# Fitting a nanobody to a RelE/StbE family toxin

A protein surface that mixes oily side chains with charged ones poses a double problem: a binder must cover the first without stranding the second away from water. The site considered here, on a bacterial mRNA interferase toxin of the RelE/StbE family, adds a strand edge whose backbone offers hydrogen bonds. The binder is a nanobody, numbered sequentially along its chain rather than by an antibody scheme.

Target sequence: MHVLFSKTFTKTYKRLDQKIKKAFEIKLLIFIENEFDETLRNHSLQGKYDGVRSITITGDFRAHYVILLEESRTFVAIGTHSELYEK

Starting nanobody: DVQLVESGGGLVQAGGSLRLSCAASGFTFGSFFTYWGRQAPGKGREWVSGISLFTLVKAYASSVKGRFTISRDNAKNTLYLQMNNLKPEDTALYYCVKAEFTDSDNPDLIELRIYWGQGTQVTVSS

Predicted starting complex, target first:
């Protein structure tokens, strides 16, 4: 499995609180071993986010990713619920 | 040229202890994040424990928390997993993993490159 990060994700990630960055690193390691590990609460989104999957980082922070190719996962956004869905 | 070599596995009775080592070559542990995974016979892979990129923040799977301790010795280029109070369900092939960010073929993307060790067998008898 190949894991990729968009420029938009990377730009947002750099500005995050250190606590959130650390939480994402741990969730990323879990994701690599088991994409559907129960602690990730991995689920597909609906409507205008069709084709996007969401995993839980900590608190109300989520990361969004897409599957563009069979063996790849591309993270495209990270933020709180309001930041991700109200934009 | 990146190589991860695990050692320290073996047969141990329930309640016993083992210390796993992961010796690294072709890189230094301080420049990326590393973790331990395991795979029991006939089962999928499971993340066990990892250390955050920016220092000593350590995390553990719920099944091993309080029993296992991860550590890293940068001078020896070695990652450790101290396993105490071992249980039969801890029986698995244990492997270390390195993950680093690298350029991708698409300049708008950054790739996470993942390297796996071959693993060391841990068998816990009752």
């Amino acid at each position: 499995m190949h894991v990729l990060f968009s420029k938009t994700f990377t730009k947002t990630y750099k500005r995050l609180d250190q606590k959130i960055k650390k939480a994402f690193e741990i969730k990323l390691l879990i994701f690599i071993e088991n994409e559907f590990d129960e602690t990730l609460r991995n689920h597909s989104l609906q409507g205008k986010y069709d084709g996007v999957r969401s995993i839980t980082i900590t608190g109300d922070f989520r990361a969004h990713y897409v599957i563009l190719l069979e063996e790849s996962r591309t993270f495209v956004a990270i933020g709180t619920h309001s930041e991700l869905y109200e934009k | 040229d990146v190589q991860l070599v695990e050692s320290g596995g073996g047969l141990v009775q329930a309640g016993g202890s083992l210390r796993l080592s992961c010796a690294a070559s072709g890189f230094t542990f301080g420049s990326f994040f590393t973790y331990w995974g395991r795979q029991a016979p006939g089962k999928g892979r499971e993340w066990v424990s990892g250390i955050s990129l920016f220092t000593l923040v350590k995390a553990y799977a719920s099944s091993v928390k309080g029993r296992f301790t991860i550590s890293r010795d940068n001078a020896k280029n070695t990652l450790y997993l101290q396993m105490n109070n071992l249980k039969p369900e801890d029986t698995a092939l244990y492997y270390c993993v390195k993950a680093e960010f690298t350029d991708s073929d698409n300049p708008d993307l950054i790739e996470l490159r993942i390297y796996w060790g071959q693993g060391t067998q841990v068998t816990v008898s009752s």

All structures and outcomes are computed, so every statement about binding is a prediction, not a measurement.

At the start, the nanobody's Phe33, Tyr35 and Trp47 gather around Leu29 on a target helix, while its Tyr35, Arg45 and Tyr95 make polar contacts with target Glu33. CDR2 lies near target Lys22, Glu25 and Ile26, and CDR3 pairs backbone to backbone with target Val3, Phe5 and Lys7. Each new design is built on, and compared with, the best so far, called the working design.

## G50R/F54I/V57A

With G50R/F54I/V57A in CDR2, the nanobody is predicted to outbind the starting design. Gly50 only grazes target Leu29, whereas Arg50 forms a salt bridge with Glu25 and lies against Ile26 and Leu29, plausibly matching both the charge and the oily character of the helix. Ile54 gives up a marginal contact with target Glu25, and Ala57 keeps the contact with Lys22. No swap can be credited alone, and all three enter the working design.

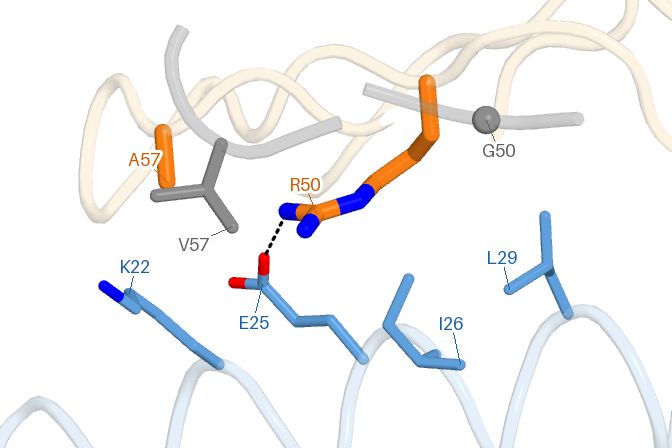
G50R and V57A beside target Lys22, Glu25, Ile26 and Leu29, with old side chains gray, new ones orange and target residues blue. Only one of the repeated predictions is pictured each time, with dashes for its possible hydrogen bonds; the description keeps to bonds found in a majority of the models.

## Y35S/L109I

For the Y35S/L109I design, predicted binding deteriorates sharply, and no reliable complex emerges. Tyr35 in CDR1 had covered target Leu29 and hydrogen-bonded to Glu33, probably beyond a serine's reach. Leu109 in CDR3 had rested on target Leu4 and Ser6. Either swap could be responsible, and neither is kept.

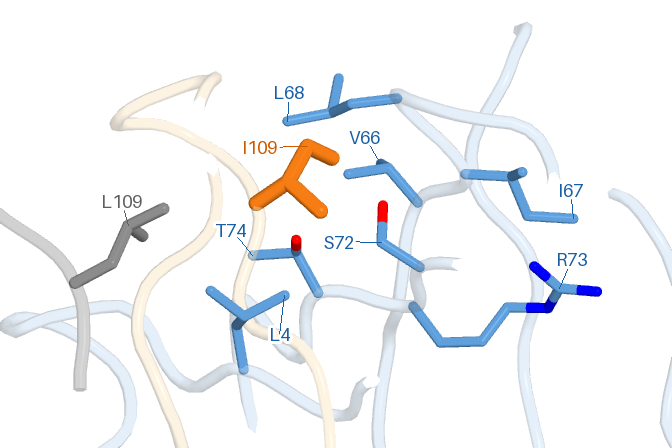
L109I laid onto the earlier design's pose, near target Leu4, Leu68 and Thr74.

## S52L/P107Q/L109Y

Swapping in S52L/P107Q/L109Y is expected to leave a far weaker binder, again without a trustworthy placement. Leucine cannot reproduce the side-chain hydrogen bond from Ser52 to target Glu25. In CDR3, glutamine loosens the backbone where Pro107 had bonded to target Lys7, and tyrosine adds bulk beside Leu4 and Ser6. These possible causes cannot be separated, and the working design stands.

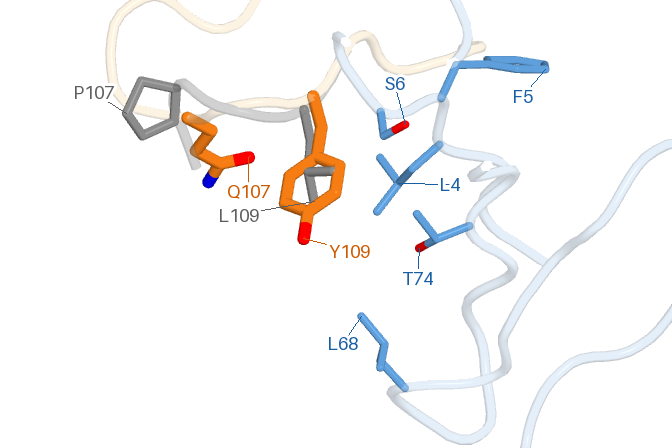
L109Y and P107Q with target Leu4, Phe5, Ser6, Leu68 and Thr74.

## F32L

With F32L installed, the nanobody is modelled as an inferior binder. In the working design, Phe32 of CDR1 reaches target Tyr13, Glu25 and Leu28, but Leu32 holds no lasting contact. Because this swap comes alone, the loss can be assigned to it: the smaller side chain probably cannot span the same surface. Phe32 stays.

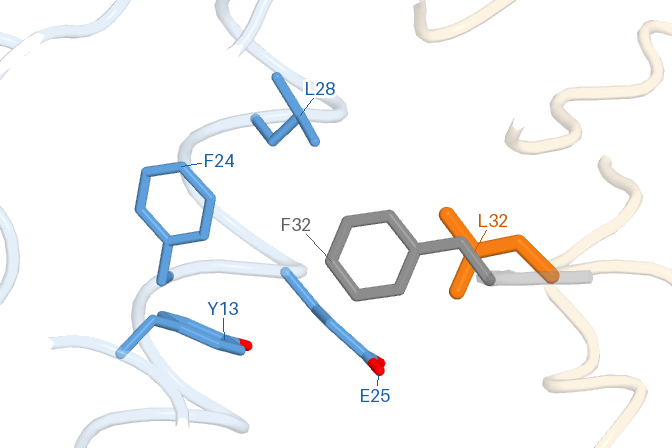
F32L with target Tyr13, Phe24, Glu25 and Leu28.

## F33M/K58T

With F33M/K58T in place, the nanobody appears in the prediction to outbind the working design. Met33 keeps the contacts Phe33 made with target Glu25 and Leu29 but releases Leu28. Position 58 in CDR2 stays clear of the target, while nearby Thr55 gains a hydrogen bond to target Glu25. Flexible methionine may let the loops settle more closely, although K58T could also contribute. Both are carried forward.

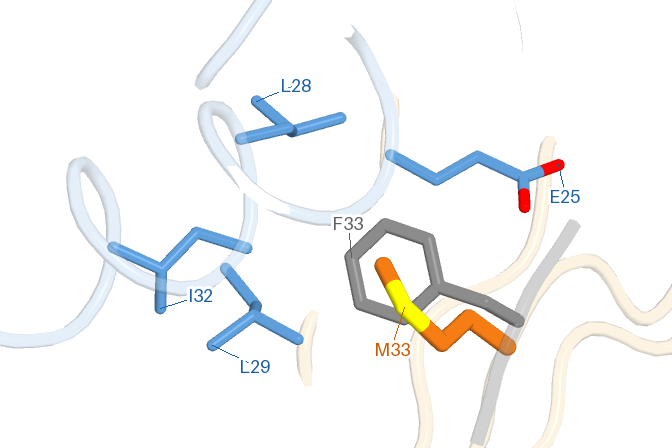
F33M with target Glu25, Leu28, Leu29 and Ile32.

## Y35I/S52Y/I114L

For Y35I/S52Y/I114L, computed binding falls steeply, and the nanobody finds no convincing position. Isoleucine removes the hydroxyl that linked Tyr35 to target Glu33, tyrosine puts a large ring where Ser52 met Glu25, and leucine reshapes the CDR3 contact with Ile32. With so much disturbed at once, the cause is unresolved. The design is set aside.

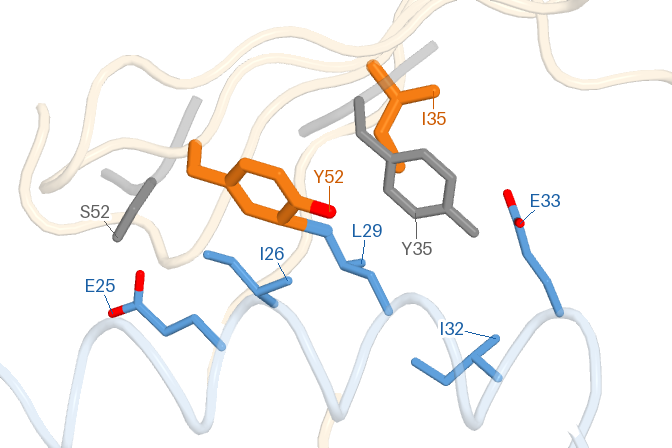
Y35I and S52Y with target Glu25, Ile26, Leu29, Ile32 and Glu33.

## I54L/L109I/L112E

Introducing I54L/L109I/L112E is predicted to leave a much weaker binder with no dependable pose. Ile54 had only brushed target Glu25, but Leu112 in CDR3 had bonded to the backbone of target Val3 and nestled among Val3, Phe5 and Leu28. Burying a carboxylate there should be costly, though L109I also recurs from an earlier setback. None is retained.

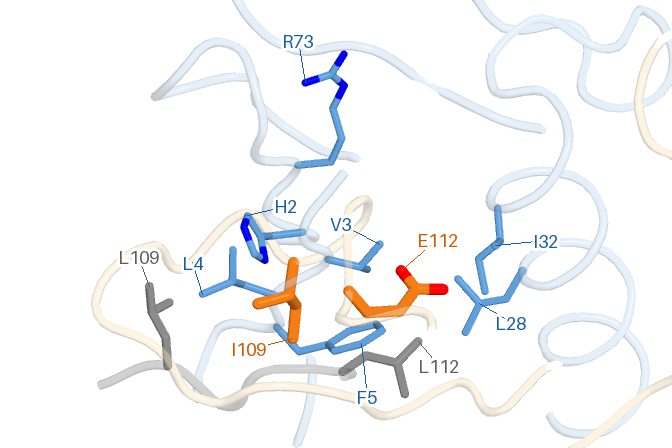
L112E and L109I laid onto the earlier design's pose, near target Val3, Leu4, Phe5 and Leu28.

## S52A/I110Q

With S52A/I110Q installed, the nanobody is expected to prove a markedly inferior binder. Ala52 loses the hydrogen bond to target Glu25, and the binder's Thr55 lets go of both Glu25 and Lys22. Gln110 preserves the backbone bond to target Phe5. The visible damage thus lies in CDR2, although polar glutamine may also be unwelcome beside an aromatic ring. The working design is unchanged.

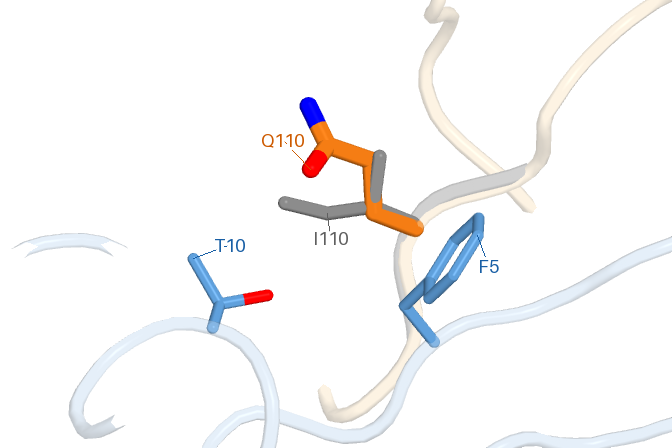
I110Q with target Phe5 and Thr10.

## Y35F/L109I

With Y35F/L109I in place, the nanobody is predicted to underperform the working design by a wide margin, and its placement is uncertain. Both swaps look mild: one deletes the hydroxyl directed at target Glu33, and the other moves a branch closer to the backbone beside target Leu4. Such small changes may matter in a snug fit, but their effects remain entangled here. Both are discarded.

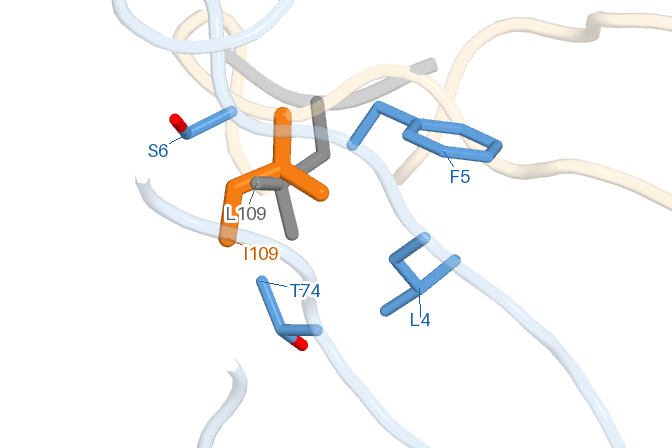
L109I with target Leu4, Phe5, Ser6 and Thr74.

## S104M/I114F

For S104M/I114F, both in CDR3, modelled binding deteriorates greatly, leaving no credible complex. Ser104 had just skimmed target Leu4, and Ile114 had leaned on Ile32. Both replacements are larger, so crowding is a possible explanation, though there is no reliable structure to confirm it. Neither goes forward.

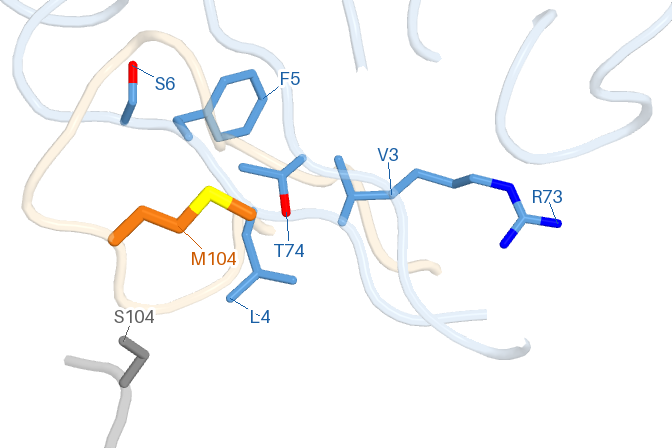
S104M laid onto the earlier design's pose, near target Leu4, Ser6, Arg73 and Thr74.

## S52G/S104G

Swapping in S52G/S104G is expected to weaken binding severely. Neither glycine keeps contact with the target. The bonds from Ser52 and Thr55 to target Glu25 vanish, as does that from Arg45 to the backbone of target Glu33. New CDR3 contacts with target Leu4 and Thr10 evidently do not compensate, and glycine may also make both loops harder to order. The serines stay.

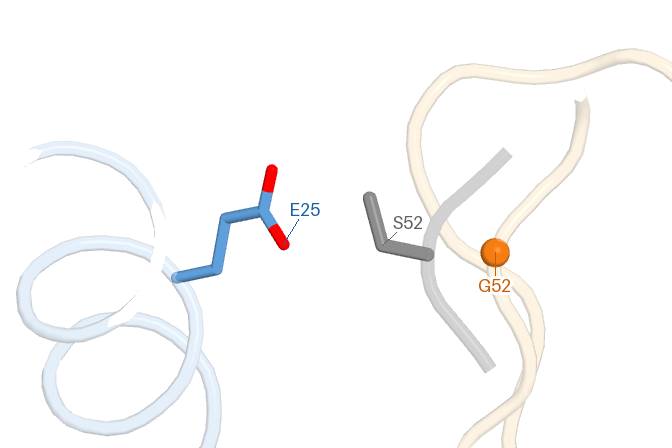
S52G with target Glu25.

## R50Y

With R50Y installed, the nanobody is computed to be a superior binder. Tyr50 trades arginine's salt bridge to target Glu25 for a hydrogen bond, rests against that residue, and still covers Ile26 and Leu29. This isolated swap shows that the prediction does not require a positive charge here. A neutral ring may suit the partly oily surroundings better than arginine does. Tyr50 joins the working design.

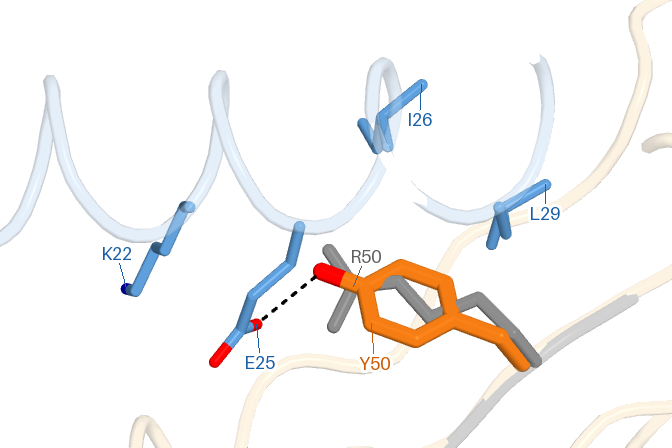
R50Y with target Lys22, Glu25, Ile26 and Leu29.

## T34A/Y50G/T55S

With T34A/Y50G/T55S in place, the nanobody is predicted to outbind the working design, even though every side chain shrinks. Gly50 and Ser55 give up their predecessors' hydrogen bonds to target Glu25 and keep only glancing contacts, while Ala34 in CDR1 just reaches Leu29. Ser52 also loses its bond to Glu25, and Phe32 withdraws from Glu25 and Leu28.

In exchange, the binder's Tyr35 gains target Ile32, Arg45 settles against Glu33, and Trp47 bonds to the backbone of Leu29. Less bulk may let the helix reseat toward the framework, so the best residue at position 50 probably depends on its neighbors. All three swaps are adopted, with none individually credited.

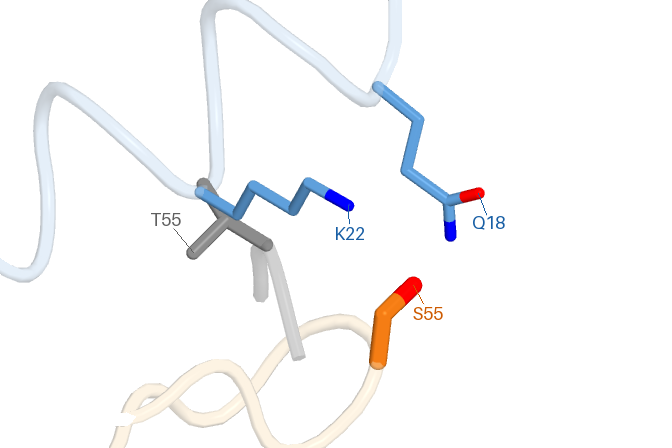
T55S near target Gln18 and Lys22, with the old binder laid onto the new pose.

## I51V/I114N

For I51V/I114N, predicted binding declines. Val51 in CDR2 remains as marginal to target Ile26 and Leu29 as isoleucine was. Asn114, however, retains only a faint contact with target Ile32, and framework Trp116 loses that residue too. A polar amide is probably a poor cover for this hydrophobic spot, though I51V is not excluded. Both isoleucines remain.

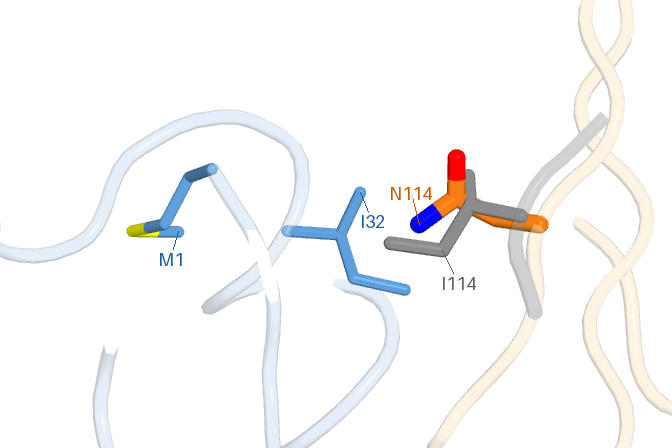
I114N with target Met1 and Ile32.

## M33F/E111K

Swapping in M33F/E111K is expected to leave a far weaker binder. Phe33 shifts from target Glu25 to Leu28, and Lys111 in CDR3 loosens the contact Glu111 made with Leu4. The binder's Ser52 and Ser55 gain hydrogen bonds to target Glu25, but Leu53 loses its backbone bond to that residue and Trp47 its bond to Leu29. The result fits a preference for Met33, although the charge reversal could equally explain it. The design is dropped.

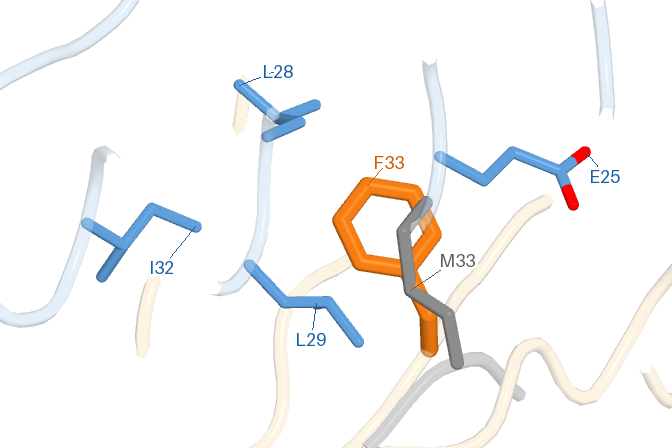
M33F with target Glu25, Leu28, Leu29 and Ile32.

## Y35F/I51L

With Y35F/I51L installed, the nanobody is modelled as an inferior binder. Phe35 still covers target Leu29, Ile32 and Glu33 but cannot hydrogen-bond to the glutamate. Leu51 stays peripheral, while the binder's Trp47 loses target Leu29 and Ser52 loses Ile26. The missing hydroxyl is a likely contributor. Since Y35F keeps a pose here, L109I looks the likelier cause of the collapse in Y35F/L109I, though the backgrounds differ. Neither swap is kept.

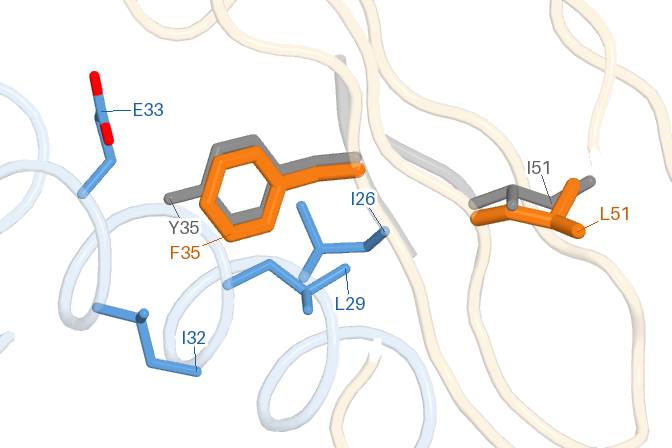
Y35F and I51L with target Ile26, Leu29, Ile32 and Glu33.

## I54L/A99M

With I54L/A99M in place, the nanobody is predicted to underperform the working design. Ile54 by now lies against target Gln18, Lys21, Lys22 and Glu25, with a backbone hydrogen bond to Glu25, and Leu54 sustains none of this. Met99 in CDR3 adds contact with target Leu29 and Ile32, but its bulk may push CDR2 away, or leucine may simply fit less well. The working design stands.

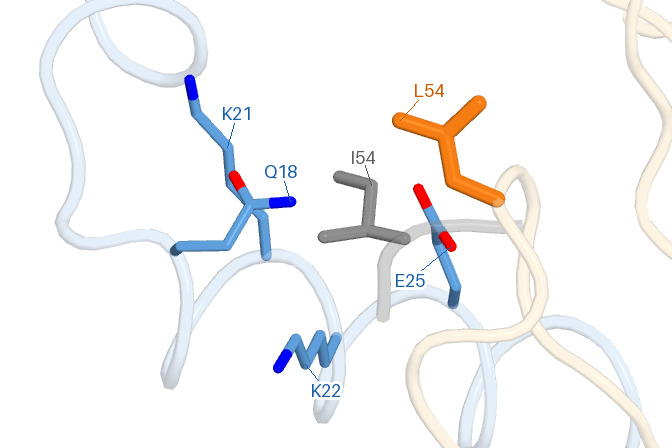
I54L with target Gln18, Lys21, Lys22 and Glu25.

## The resulting design

The best design overall is the one reached with T34A/Y50G/T55S. It has a confidently modelled interface and is predicted to bind far better than the start. Its net swaps are F33M/T34A/F54I/T55S/V57A/K58T, with position 50 back at glycine.

Final nanobody: DVQLVESGGGLVQAGGSLRLSCAASGFTFGSFMAYWGRQAPGKGREWVSGISLISLATAYASSVKGRFTISRDNAKNTLYLQMNNLKPEDTALYYCVKAEFTDSDNPDLIELRIYWGQGTQVTVSS

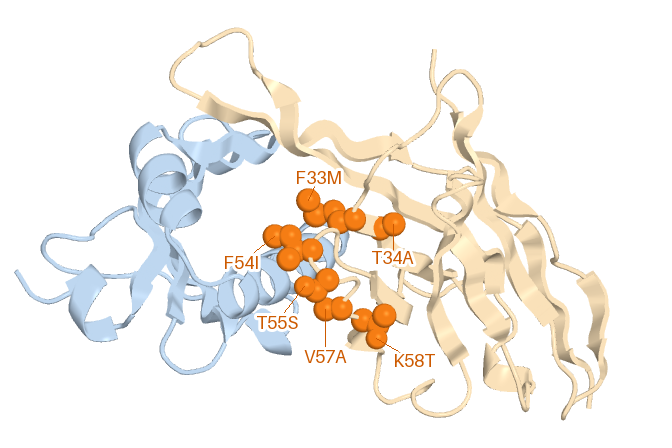
The whole final complex, with the target pale blue, the binder pale orange and side chains that differ from the start as orange spheres.

## What this target wants from a binder

The predictions favor hydrophobic cover for the target helix around Leu29, Ile30 and Ile32, supplied by the binder's Met33, Tyr35, Trp47, Ile114 and Trp116. Target Glu33 is best given polar partners: the hydroxyls of Tyr35 and Tyr95 and the charge of Arg45. Every design that replaces Tyr35 or Ile114 fares worse, though always alongside other swaps.

Along the target strand, they favor leaving CDR3 intact, with Asp108, Ile110 and Leu112 bonding to the backbone of target Lys7, Phe5 and Val3. The binder's Phe101, Ile110 and Leu112 provide nonpolar cover for Phe5. Polar replacements at 110, 112 and 114 are best avoided, as are changes to Leu109, where every design tried loses its pose.

Around target Glu25, fit appears to matter more than collecting side-chain hydrogen bonds. The favored CDR2 combines small residues at 50, 55 and 57 with Ile54, and reaches the glutamate through the backbone of Leu53 and Ile54. Ser52 is worth keeping, since no design replacing it holds up, even though its hydrogen bond proves dispensable. Because most swaps come in groups, the predictions support this combination more firmly than any one of its parts.